# Side-chain replacements in a minibinder against a Bacillota RNase H type-1 domain-containing protein

The target is an RNase H type-1 domain-containing protein from Bacillota.

Target sequence: MIRAYLAGISTHYEGEDIEIRYHIYENQSLISKKSVFQAYRKPAIVGQVALLTLLKELEQYIGTEIIIIVNDAALKEQIRGTTKTKNKDVLKMSSVVREELTKFKNLLTIKNVSGDRSELAKWNEELQP

Starting minibinder: QEELERFVEEQFREYLPEIEEFEPFFIEVIRTYRGNFRYFATALYNEMFYSDTPEGEFLRRLYEKMSEEQFYFFKKRIYEYMLEKEQ

The predicted pose of the binder on its target:
């Protein structure tokens, strides 16, 4: 089983790159720990950009159960297409992310911890620089 | 650069009552993310656009009035102020 912790981090200023940080565990062993800087992206899509980046690395684990732990209340709805947003950047990125997700079939779960103080503390302990 | 710093300080002083009203929120975010400004800024964005809180509404109003650069340094000024109080 693969468990990954993911953060999309932005200061919301086009003068700074965004940061995508993730840690990947296979069972209980840390197998990847990365911080990737990318060119500025609009704040509304940073969570989806971060997820897409992680999914590309996780392609080598297709066929295994995968859980991705995020601190992003809107991400799940954006991916499912259940948001009521008219933001074209969000909708376009959602389409790209959903296409990538189909490669993982029913073995990938995204869990948001933003509303759970205990789980948020664990996510934060994991991904703090 | 001096002009930007002057603008930010003037806005900080003007809105200080609201900033202090929302101190519990800002302090909790700083504690949650161990004083990392990049995580602080990310959390503020999430509050602005994914919550129906007075804190989010306050920040959203200022975001709409300021350039991205002005708002970045404004958030940093709040962050620095709250870090000093944390200590």
């Amino acid at each position: 089983m693969i468990r990954a912790y993911l953060a999309g981090i932005s200061t919301h200023y086009e003068g700074e790159d965004i940061e995508i940080r993730y840690h990947i565990y296979e069972n209980q062993s840390l197998i990847s720990k990365k911080s990737v800087f990318q060119a500025y992206r609009k704040p509304a899509i940073v969570g989806q950009v971060a997820l897409l980046t992680l999914l590309k690395e996780l392609e080598q684990y297709i066929g295994t159960e995968i859980i991705i732990i995020v601190n992003d209340a809107a991400l799940k709805e954006q991916i499912r297409g259940t948001t009521k947003t008219k933001n074209k950047d969000v909708l376009k990125m959602s389409s790209v992310v959903r296409e990538e997700l189909t490669k993982f079939k029913n073995l990938l779960t995204i869990k948001n911890v933003s509303g759970d103080r205990s789980e948020l503390a664990k996510w934060n302990e994991e991904l703090q620089p | 650069q001096e002009e930007l710093e002057r603008f930010v300080e003037e806005q900080f002083r003007e809105y200080l009552p609201e900033i202090e009203e929302f101190e519990p929120f800002f302090i909790e975010v700083i504690r949650t993310y161990r004083g990392n400004f990049r995580y602080f800024a990310t959390a503020l964005y999430n509050e602005m656009f994914y919550s129906d809180t007075p804190e989010g509404e306050f920040l959203r109003r200022l975001y709409e009035k300021m350039s991205e650069e002005q708002f970045y340094f404004f958030k940093k000024r709040i962050y620095e102020y709250m870090l000093e109080k944390e200590q």

All structures and outcomes here are computed predictions rather than measurements, and real binding may differ.

## Helix 2 and its flanking helices

The first trial changes R to Q at position 38, in the binder's helix 2. The arginine rests on target T11 and F37, forms salt bridges with E16 and E19, and hydrogen-bonds to the backbone of D17. This replacement is predicted to disfavor binding, so the starting design remains the current lead. The variant has no reliable placement on the target, probably because neutral glutamine cannot pair with the acidic side chains as arginine does.

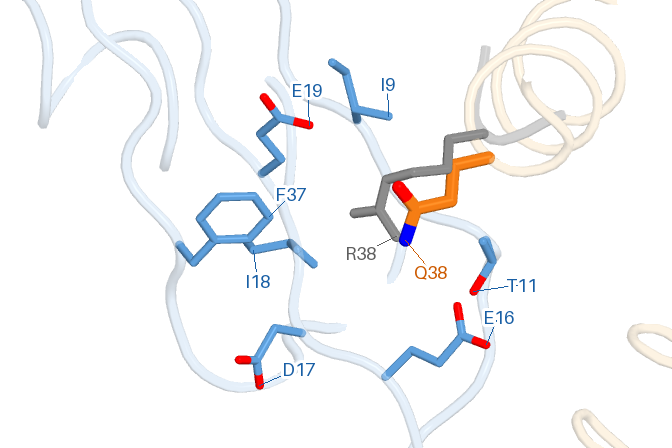
R to Q at position 38, with the old side chain gray, the new one orange and target residues, including E16, E19 and F37, blue. These views use one predicted model apiece and draw its polar contacts as dashes; the description keeps to bonds found in a majority of the models.

The next trial combines Y to I at position 33 with Y to F at position 45. The first tyrosine, in helix 1, touches target N124, and the second, in helix 2, lies against target H12 and P43. Following these replacements, predicted binding is reduced. The model cannot settle on a bound arrangement, and either change could be responsible.

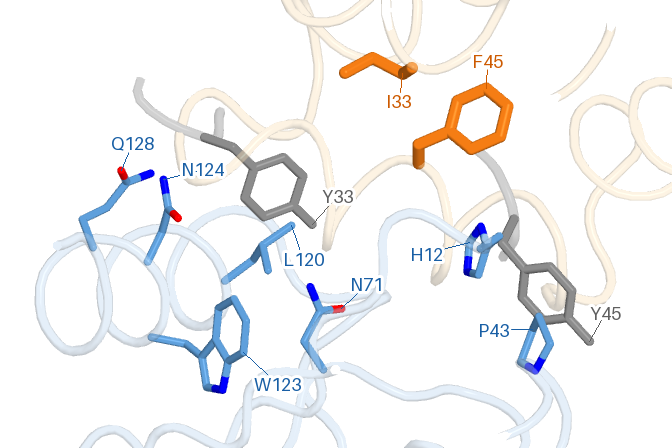
Y to I at position 33 and Y to F at position 45, overlaid on the lead's pose, with target H12, P43 and N124.

Y to S at position 45 comes with E to V at position 68. Binder Y45 contacts target H12 and P43, while E68, in helix 4, hydrogen-bonds to target Y40 and the backbone of E14, close to that residue's like charge. In simulations, this variant is predicted to bind less favorably than the current lead. Its docking is uncertain, but any relief of charge repulsion apparently fails to offset what is removed.

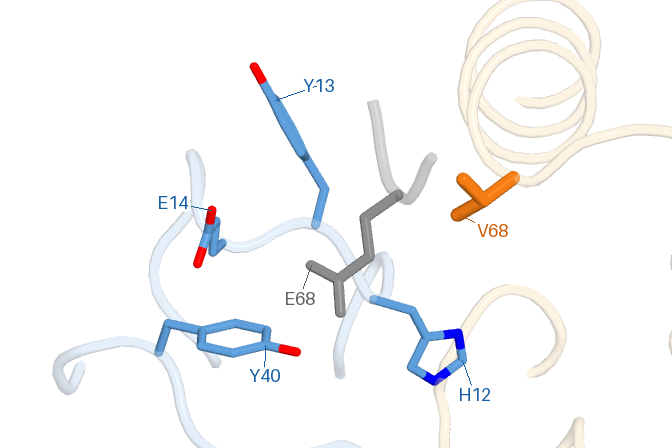
E to V at position 68, overlaid on the lead's pose, with target E14 and Y40.

K to S at position 75 alters a helix 4 lysine that hydrogen-bonds to the backbone of target T11. The replacement is expected to disfavor binding. No dependable complex emerges, and a likely reason is that serine, although able to donate a hydrogen bond, is too short to reach the same partner.

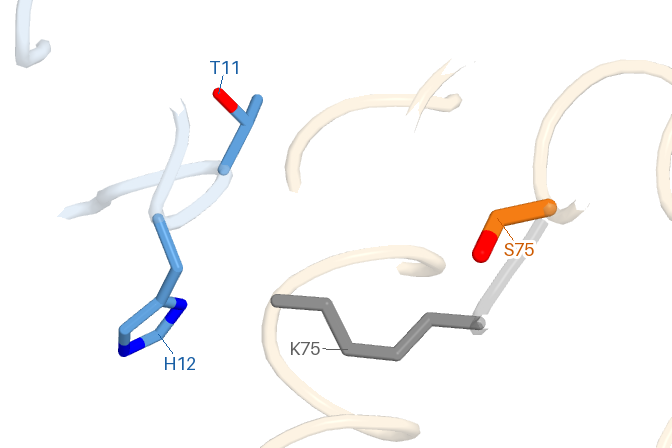
K to S at position 75, beside target T11 and H12.

R to L at position 38 is paired with A to G at position 41. Both original residues touch target T11, and the arginine also pairs with target E16 and E19. After these changes, computed binding is reduced, with no well-defined binding mode. Leucine cannot form salt bridges, and glycine removes a packing methyl group and tends to loosen helices, so both may contribute.

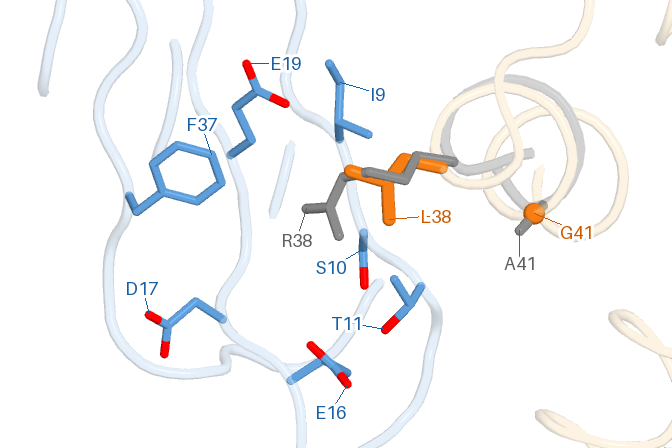
R to L at position 38 and A to G at position 41, with target T11, E16 and E19.

Another trial makes R to N at position 38 and Y to M at position 45, changing the binder's partners for target E16 and E19 and for target H12 and P43, respectively. The variant is predicted to bind less favorably than the current lead and cannot be placed with confidence. Loss of the positive charge, the flat aromatic ring or both could account for this.

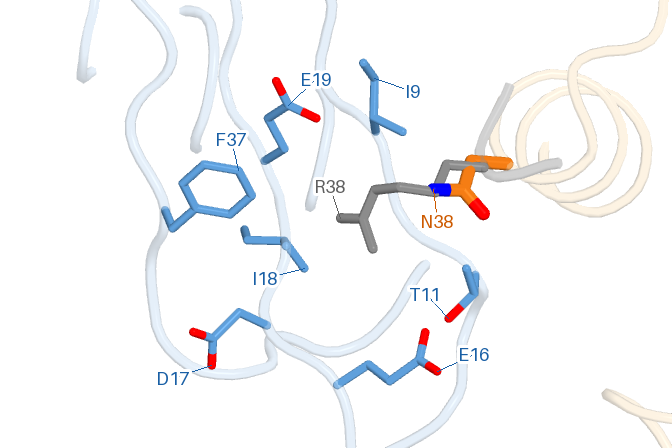
R to N at position 38, with target T11, E16, E19 and F37.

## The middle of helix 2

T to N at position 42 changes a residue that hydrogen-bonds to the backbone of target S10. This replacement is predicted to strongly favor binding, and it is carried forward in the current lead.

Binder N42 keeps that bond and adds packing against target I9. Its neighbors adjust too: binder R38 now touches target I9, binder Y39 hydrogen-bonds to target E19 in place of the L127 backbone, and binder Y33 shifts its packing from target N124 to P129. Binder Y50 loses contact with target A74. Asparagine carries its polar group farther from the helix than threonine does, which may let it satisfy the target backbone while the helix seats more comfortably.

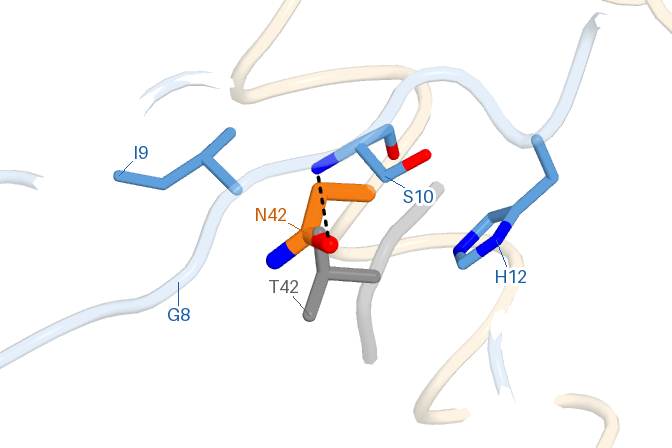
T to N at position 42, with target G8, I9, S10 and H12.

On this new background, A to I at position 41 enlarges a side chain that sits against target T11. Following the replacement, predicted binding is sharply reduced. The model finds no convincing fit, suggesting that there is room here for a methyl group but not for a bulky, branched side chain.

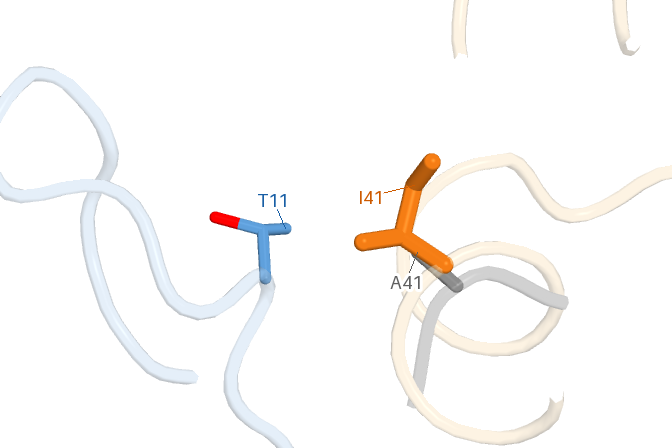
A to I at position 41, beside target T11.

## Helix 1 and the adjoining loop

Y to V at position 33 is tried with N to A at position 36, in the adjoining loop. Both original residues contact target P129, and the tyrosine hydrogen-bonds to target N124. In simulations, the variant is predicted to bind far less favorably than the current lead. Binder V33 makes no lasting contact and A36 only grazes the proline. The binder shifts, and its Y39 loses hold of target E19, so these peripheral contacts may help position helix 2.

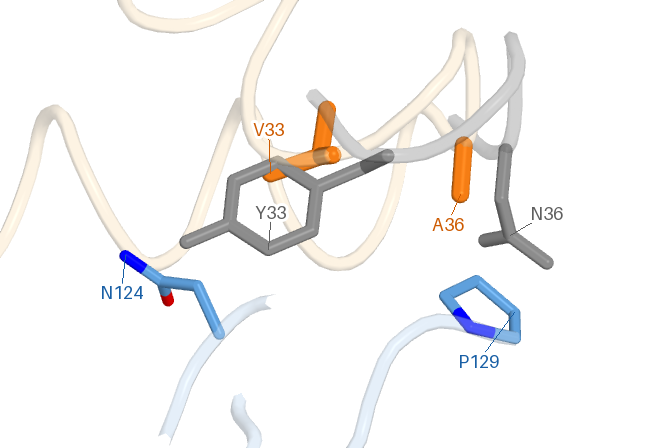
Y to V at position 33 and N to A at position 36, with target N124 and P129.

R to K at position 34 accompanies F to L at position 73. The loop arginine packs against and hydrogen-bonds to target Q128, while the helix 4 phenylalanine just brushes target Y13. The pair has a roughly neutral predicted influence on binding and is not kept. Binder K34 retains the packing without the bond, L73 has no consistent partner, and E68 gains contacts with target H12, Y13 and the E14 backbone. The lost interactions seem either minor or compensated.

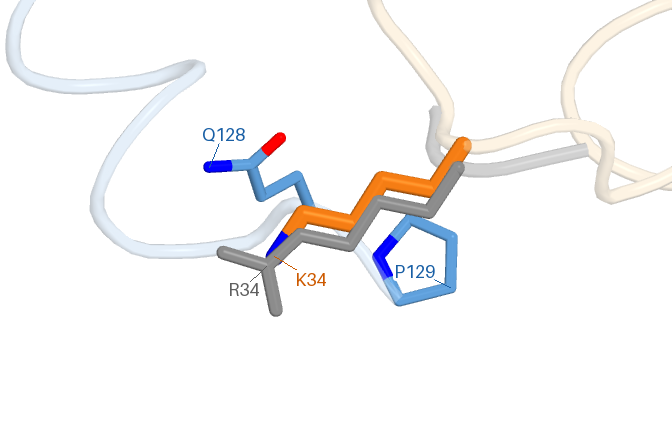
R to K at position 34, with target Q128 and P129.

## Charged side chains around the interface

R to M at position 38 is combined with K to T at position 75. In the current lead, the arginine touches target I9, T11 and F37 and forms a salt bridge with E19, while the lysine bonds to the target's T11 backbone. With both replacements, modelled binding is reduced. Binder M38 packs against target I9, T11, I18 and E19, but T75 has no stable contact and binder Y45 leaves target P43. Nonpolar packing apparently cannot make up for the missing polar interactions.

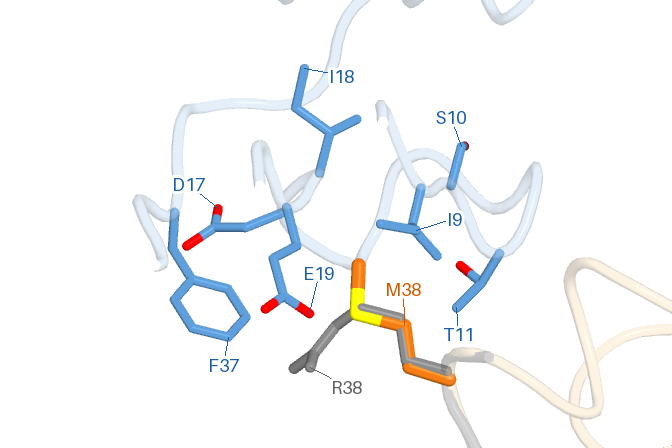
R to M at position 38, with target I9, T11, I18 and E19.

Two charges are reversed together by R to E at position 38 and E to K at position 69. The arginine pairs with target E19, and the helix 4 glutamate packs against and hydrogen-bonds to target Y13. The variant is expected to bind much less favorably than the current lead, and its orientation is unresolved. Repulsion between binder E38 and target E19 is a plausible cause, although the lysine's effect cannot be separated out.

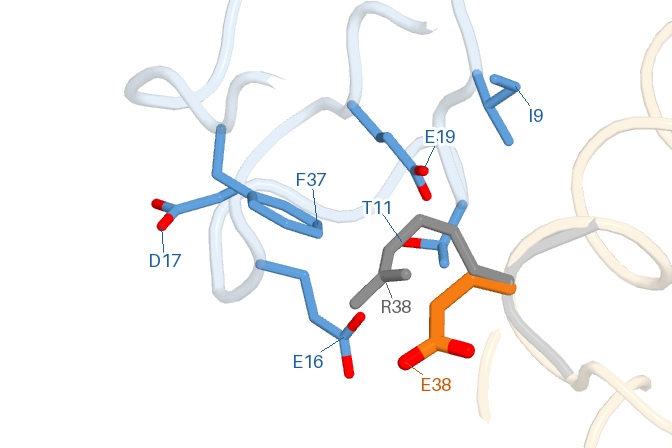
R to E at position 38, overlaid on the lead's pose, with target E16, D17 and E19.

In the binder's loop, R to L at position 34 and N to V at position 36 change the residues touching target Q128 and P129, respectively. Together they are predicted to strongly disfavor binding. There is no trustworthy complex to inspect. Two hydrophobic side chains may suit this edge poorly, or valine may resist a loop shape that asparagine adopts easily.

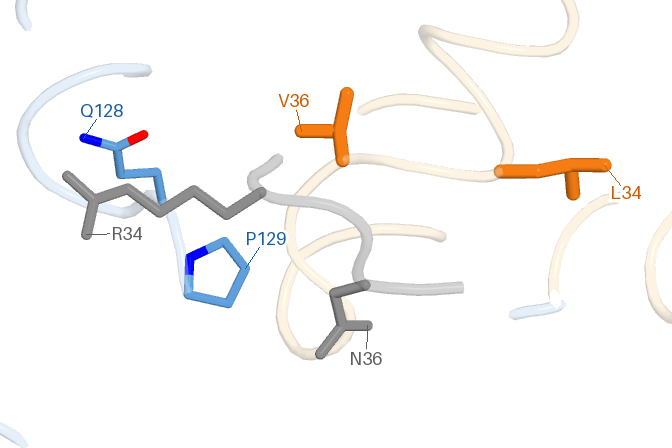
R to L at position 34 and N to V at position 36, overlaid on the lead's pose, with target Q128 and P129.

K to L at position 75 revisits the lysine bonded to the target's T11 backbone. Following this replacement, computed binding is greatly reduced. Leucine makes no persistent contact, and binder R34 loses its bond to target Q128, although binder R38 gains contacts with target D17 and E19. Taken with serine and threonine, this suggests a need for a long hydrogen-bond donor, though the contacts do not explain why leucine costs so much.

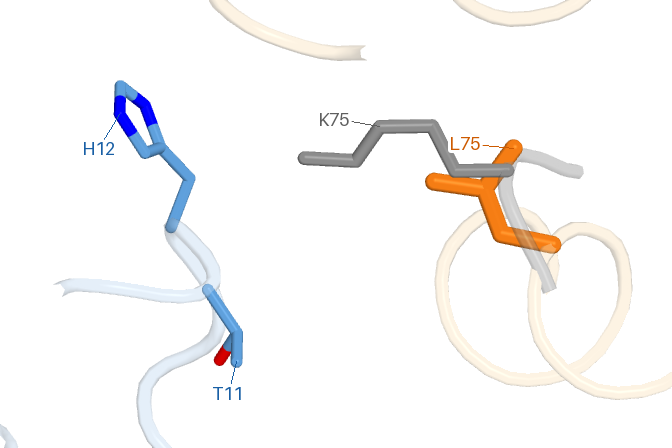
K to L at position 75, beside target T11 and H12.

## The aromatic side chains of helices 1 and 2

Y to Q at position 45 exchanges the ring lying against target H12 and P43 for a flexible amide. In simulations, this variant is predicted to bind far less favorably than the current lead, and no clear docking arrangement appears. Because the replacement is made alone, it points to the tyrosine itself, whose broad face probably suits the histidine and proline rings.

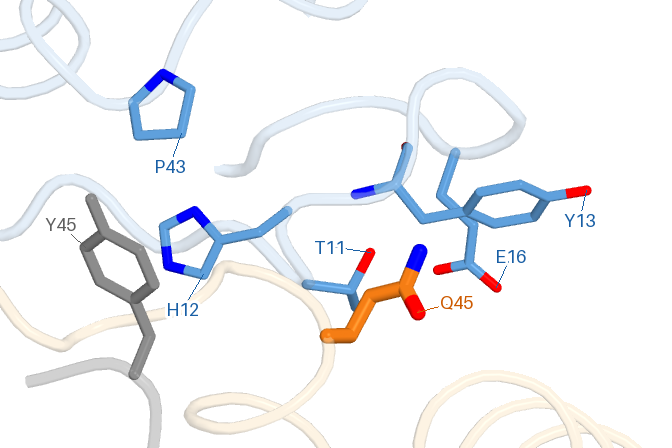
Y to Q at position 45, overlaid on the lead's pose, with target H12 and P43.

Y to F at position 33 removes the hydroxyl from a residue that hydrogen-bonds to target N124 and rests on P129. Its expected influence on binding is about neutral, and the current lead stays. Binder F33 still contacts the proline, and binder R38 gains a bond to the target's D17 backbone. Since the isoleucine and valine variants fare worse, the ring seems more useful than the hydroxyl, though both of those carry a second replacement.

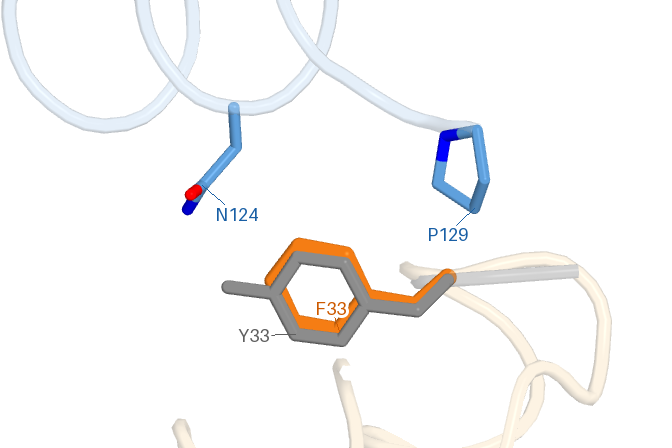
Y to F at position 33, with target N124 and P129.

Y to W at position 39 comes with E to D at position 68. The tyrosine touches target I9, E19 and P129 and hydrogen-bonds to E19, while the glutamate now only skims target H12, Y13, E14 and Y40. Following these replacements, predicted binding is enhanced, and both enter the current lead.

Binder W39 keeps the tyrosine's contacts and also reaches target A7 and R21 in the strands and W123 and L127 in a helix. Binder D68 remains marginal, Y33 regains packing on target N124, and binder R34 loses its bond to target Q128. The larger ring, which still donates a hydrogen bond, plausibly fills this site better, but neither replacement is tested alone.

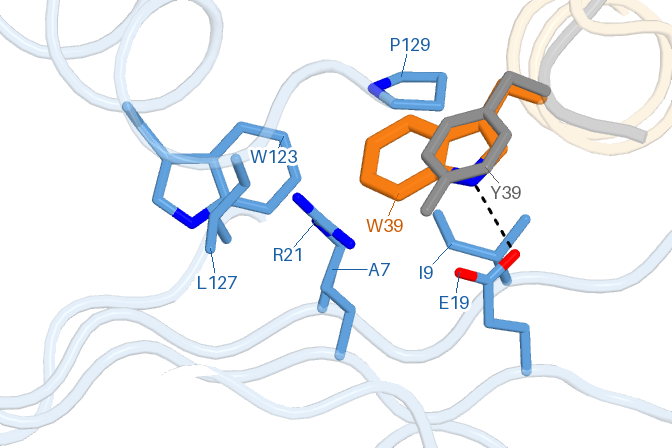
Y to W at position 39, with target A7, I9, E19, R21, W123, L127 and P129.

## Facing the target's loop around H12 and Y13

R to G at position 38 is paired with Y to H at position 45. The arginine contacts target I9, T11, F37 and E19, and the tyrosine leans on target H12. The variant is predicted to bind less favorably than the current lead. Binder H45 keeps that packing and adds a hydrogen bond to the same histidine, but G38 hardly reaches the target. The new bond probably cannot repay the lost salt bridge and packing.

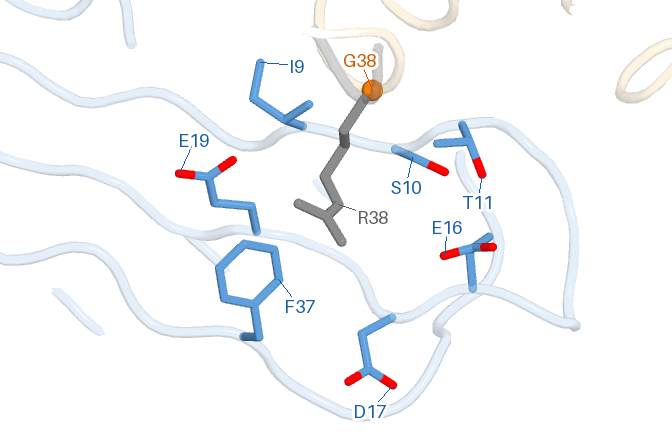
R to G at position 38, with target I9, T11, E19 and F37.

In helix 4, E to R at position 69 is combined with Y to H at position 79. The glutamate packs against and hydrogen-bonds to target Y13, while binder Y79 has no regular target contact. The pair is predicted to favor binding, and both are kept. Binder R69 retains the packing without the bond, and H79 stays unengaged, so the contacts do not explain the gain. A positive charge may better suit a target loop carrying E14, E16 and D17, but neither replacement is isolated.

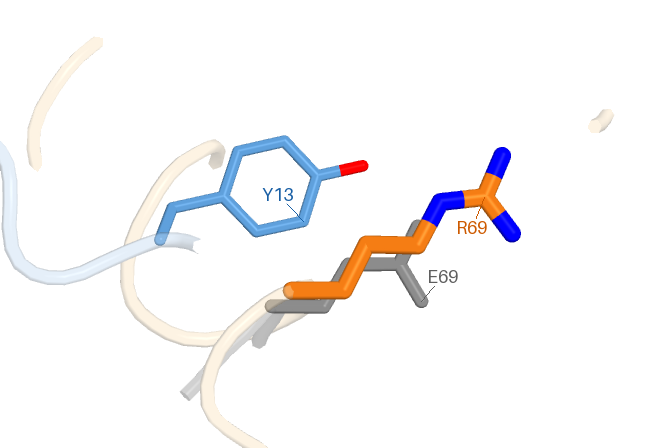
E to R at position 69, beside target Y13.

## The interface as a whole

The best design in the series carries N42, W39, D68, R69 and H79. It is predicted to bind far more favorably than the starting design, with a confidently modelled interface.

Its sequence: QEELERFVEEQFREYLPEIEEFEPFFIEVIRTYRGNFRWFANALYNEMFYSDTPEGEFLRRLYEKMSDRQFYFFKKRIHEYMLEKEQ

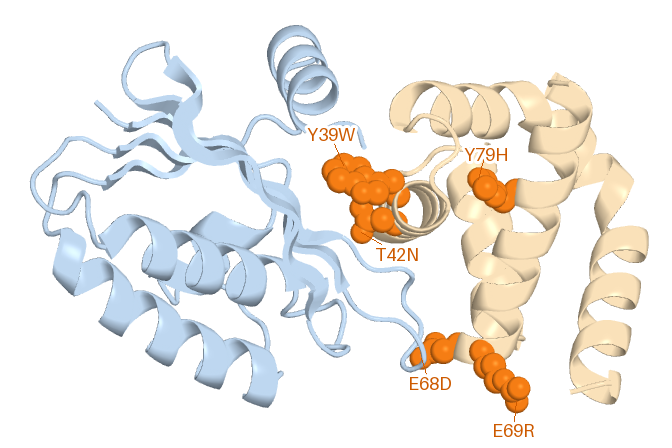
The whole final complex, with the target pale blue, the binder pale orange and side chains that differ from the start as orange spheres.

The predictions favor an interface centered on the binder's helix 2. Position 38 suits arginine, which combines packing with a salt bridge to target E19, and position 41 should stay small against target T11. Asparagine at 42, which meets target I9 and the S10 backbone, gives the clearest single gain. Tyrosine at 45 covers target H12 and P43. Tryptophan at 39 spans the target's strands and helix, although its support comes from a paired replacement.

Around that core, the models favor lysine at 75 for the target's T11 backbone, an aromatic ring at 33 for target P129, and polar residues at 34 and 36. Binder Y72 contacts target T11, Y13 and E16 but is never varied, and arginine at 69 is a tentative preference. The changes predicted to be worth avoiding are removing or reversing the charge at 38, adding bulk at 41, shortening the side chain at 75, giving up the rings at 33 or 45, and making both loop positions hydrophobic.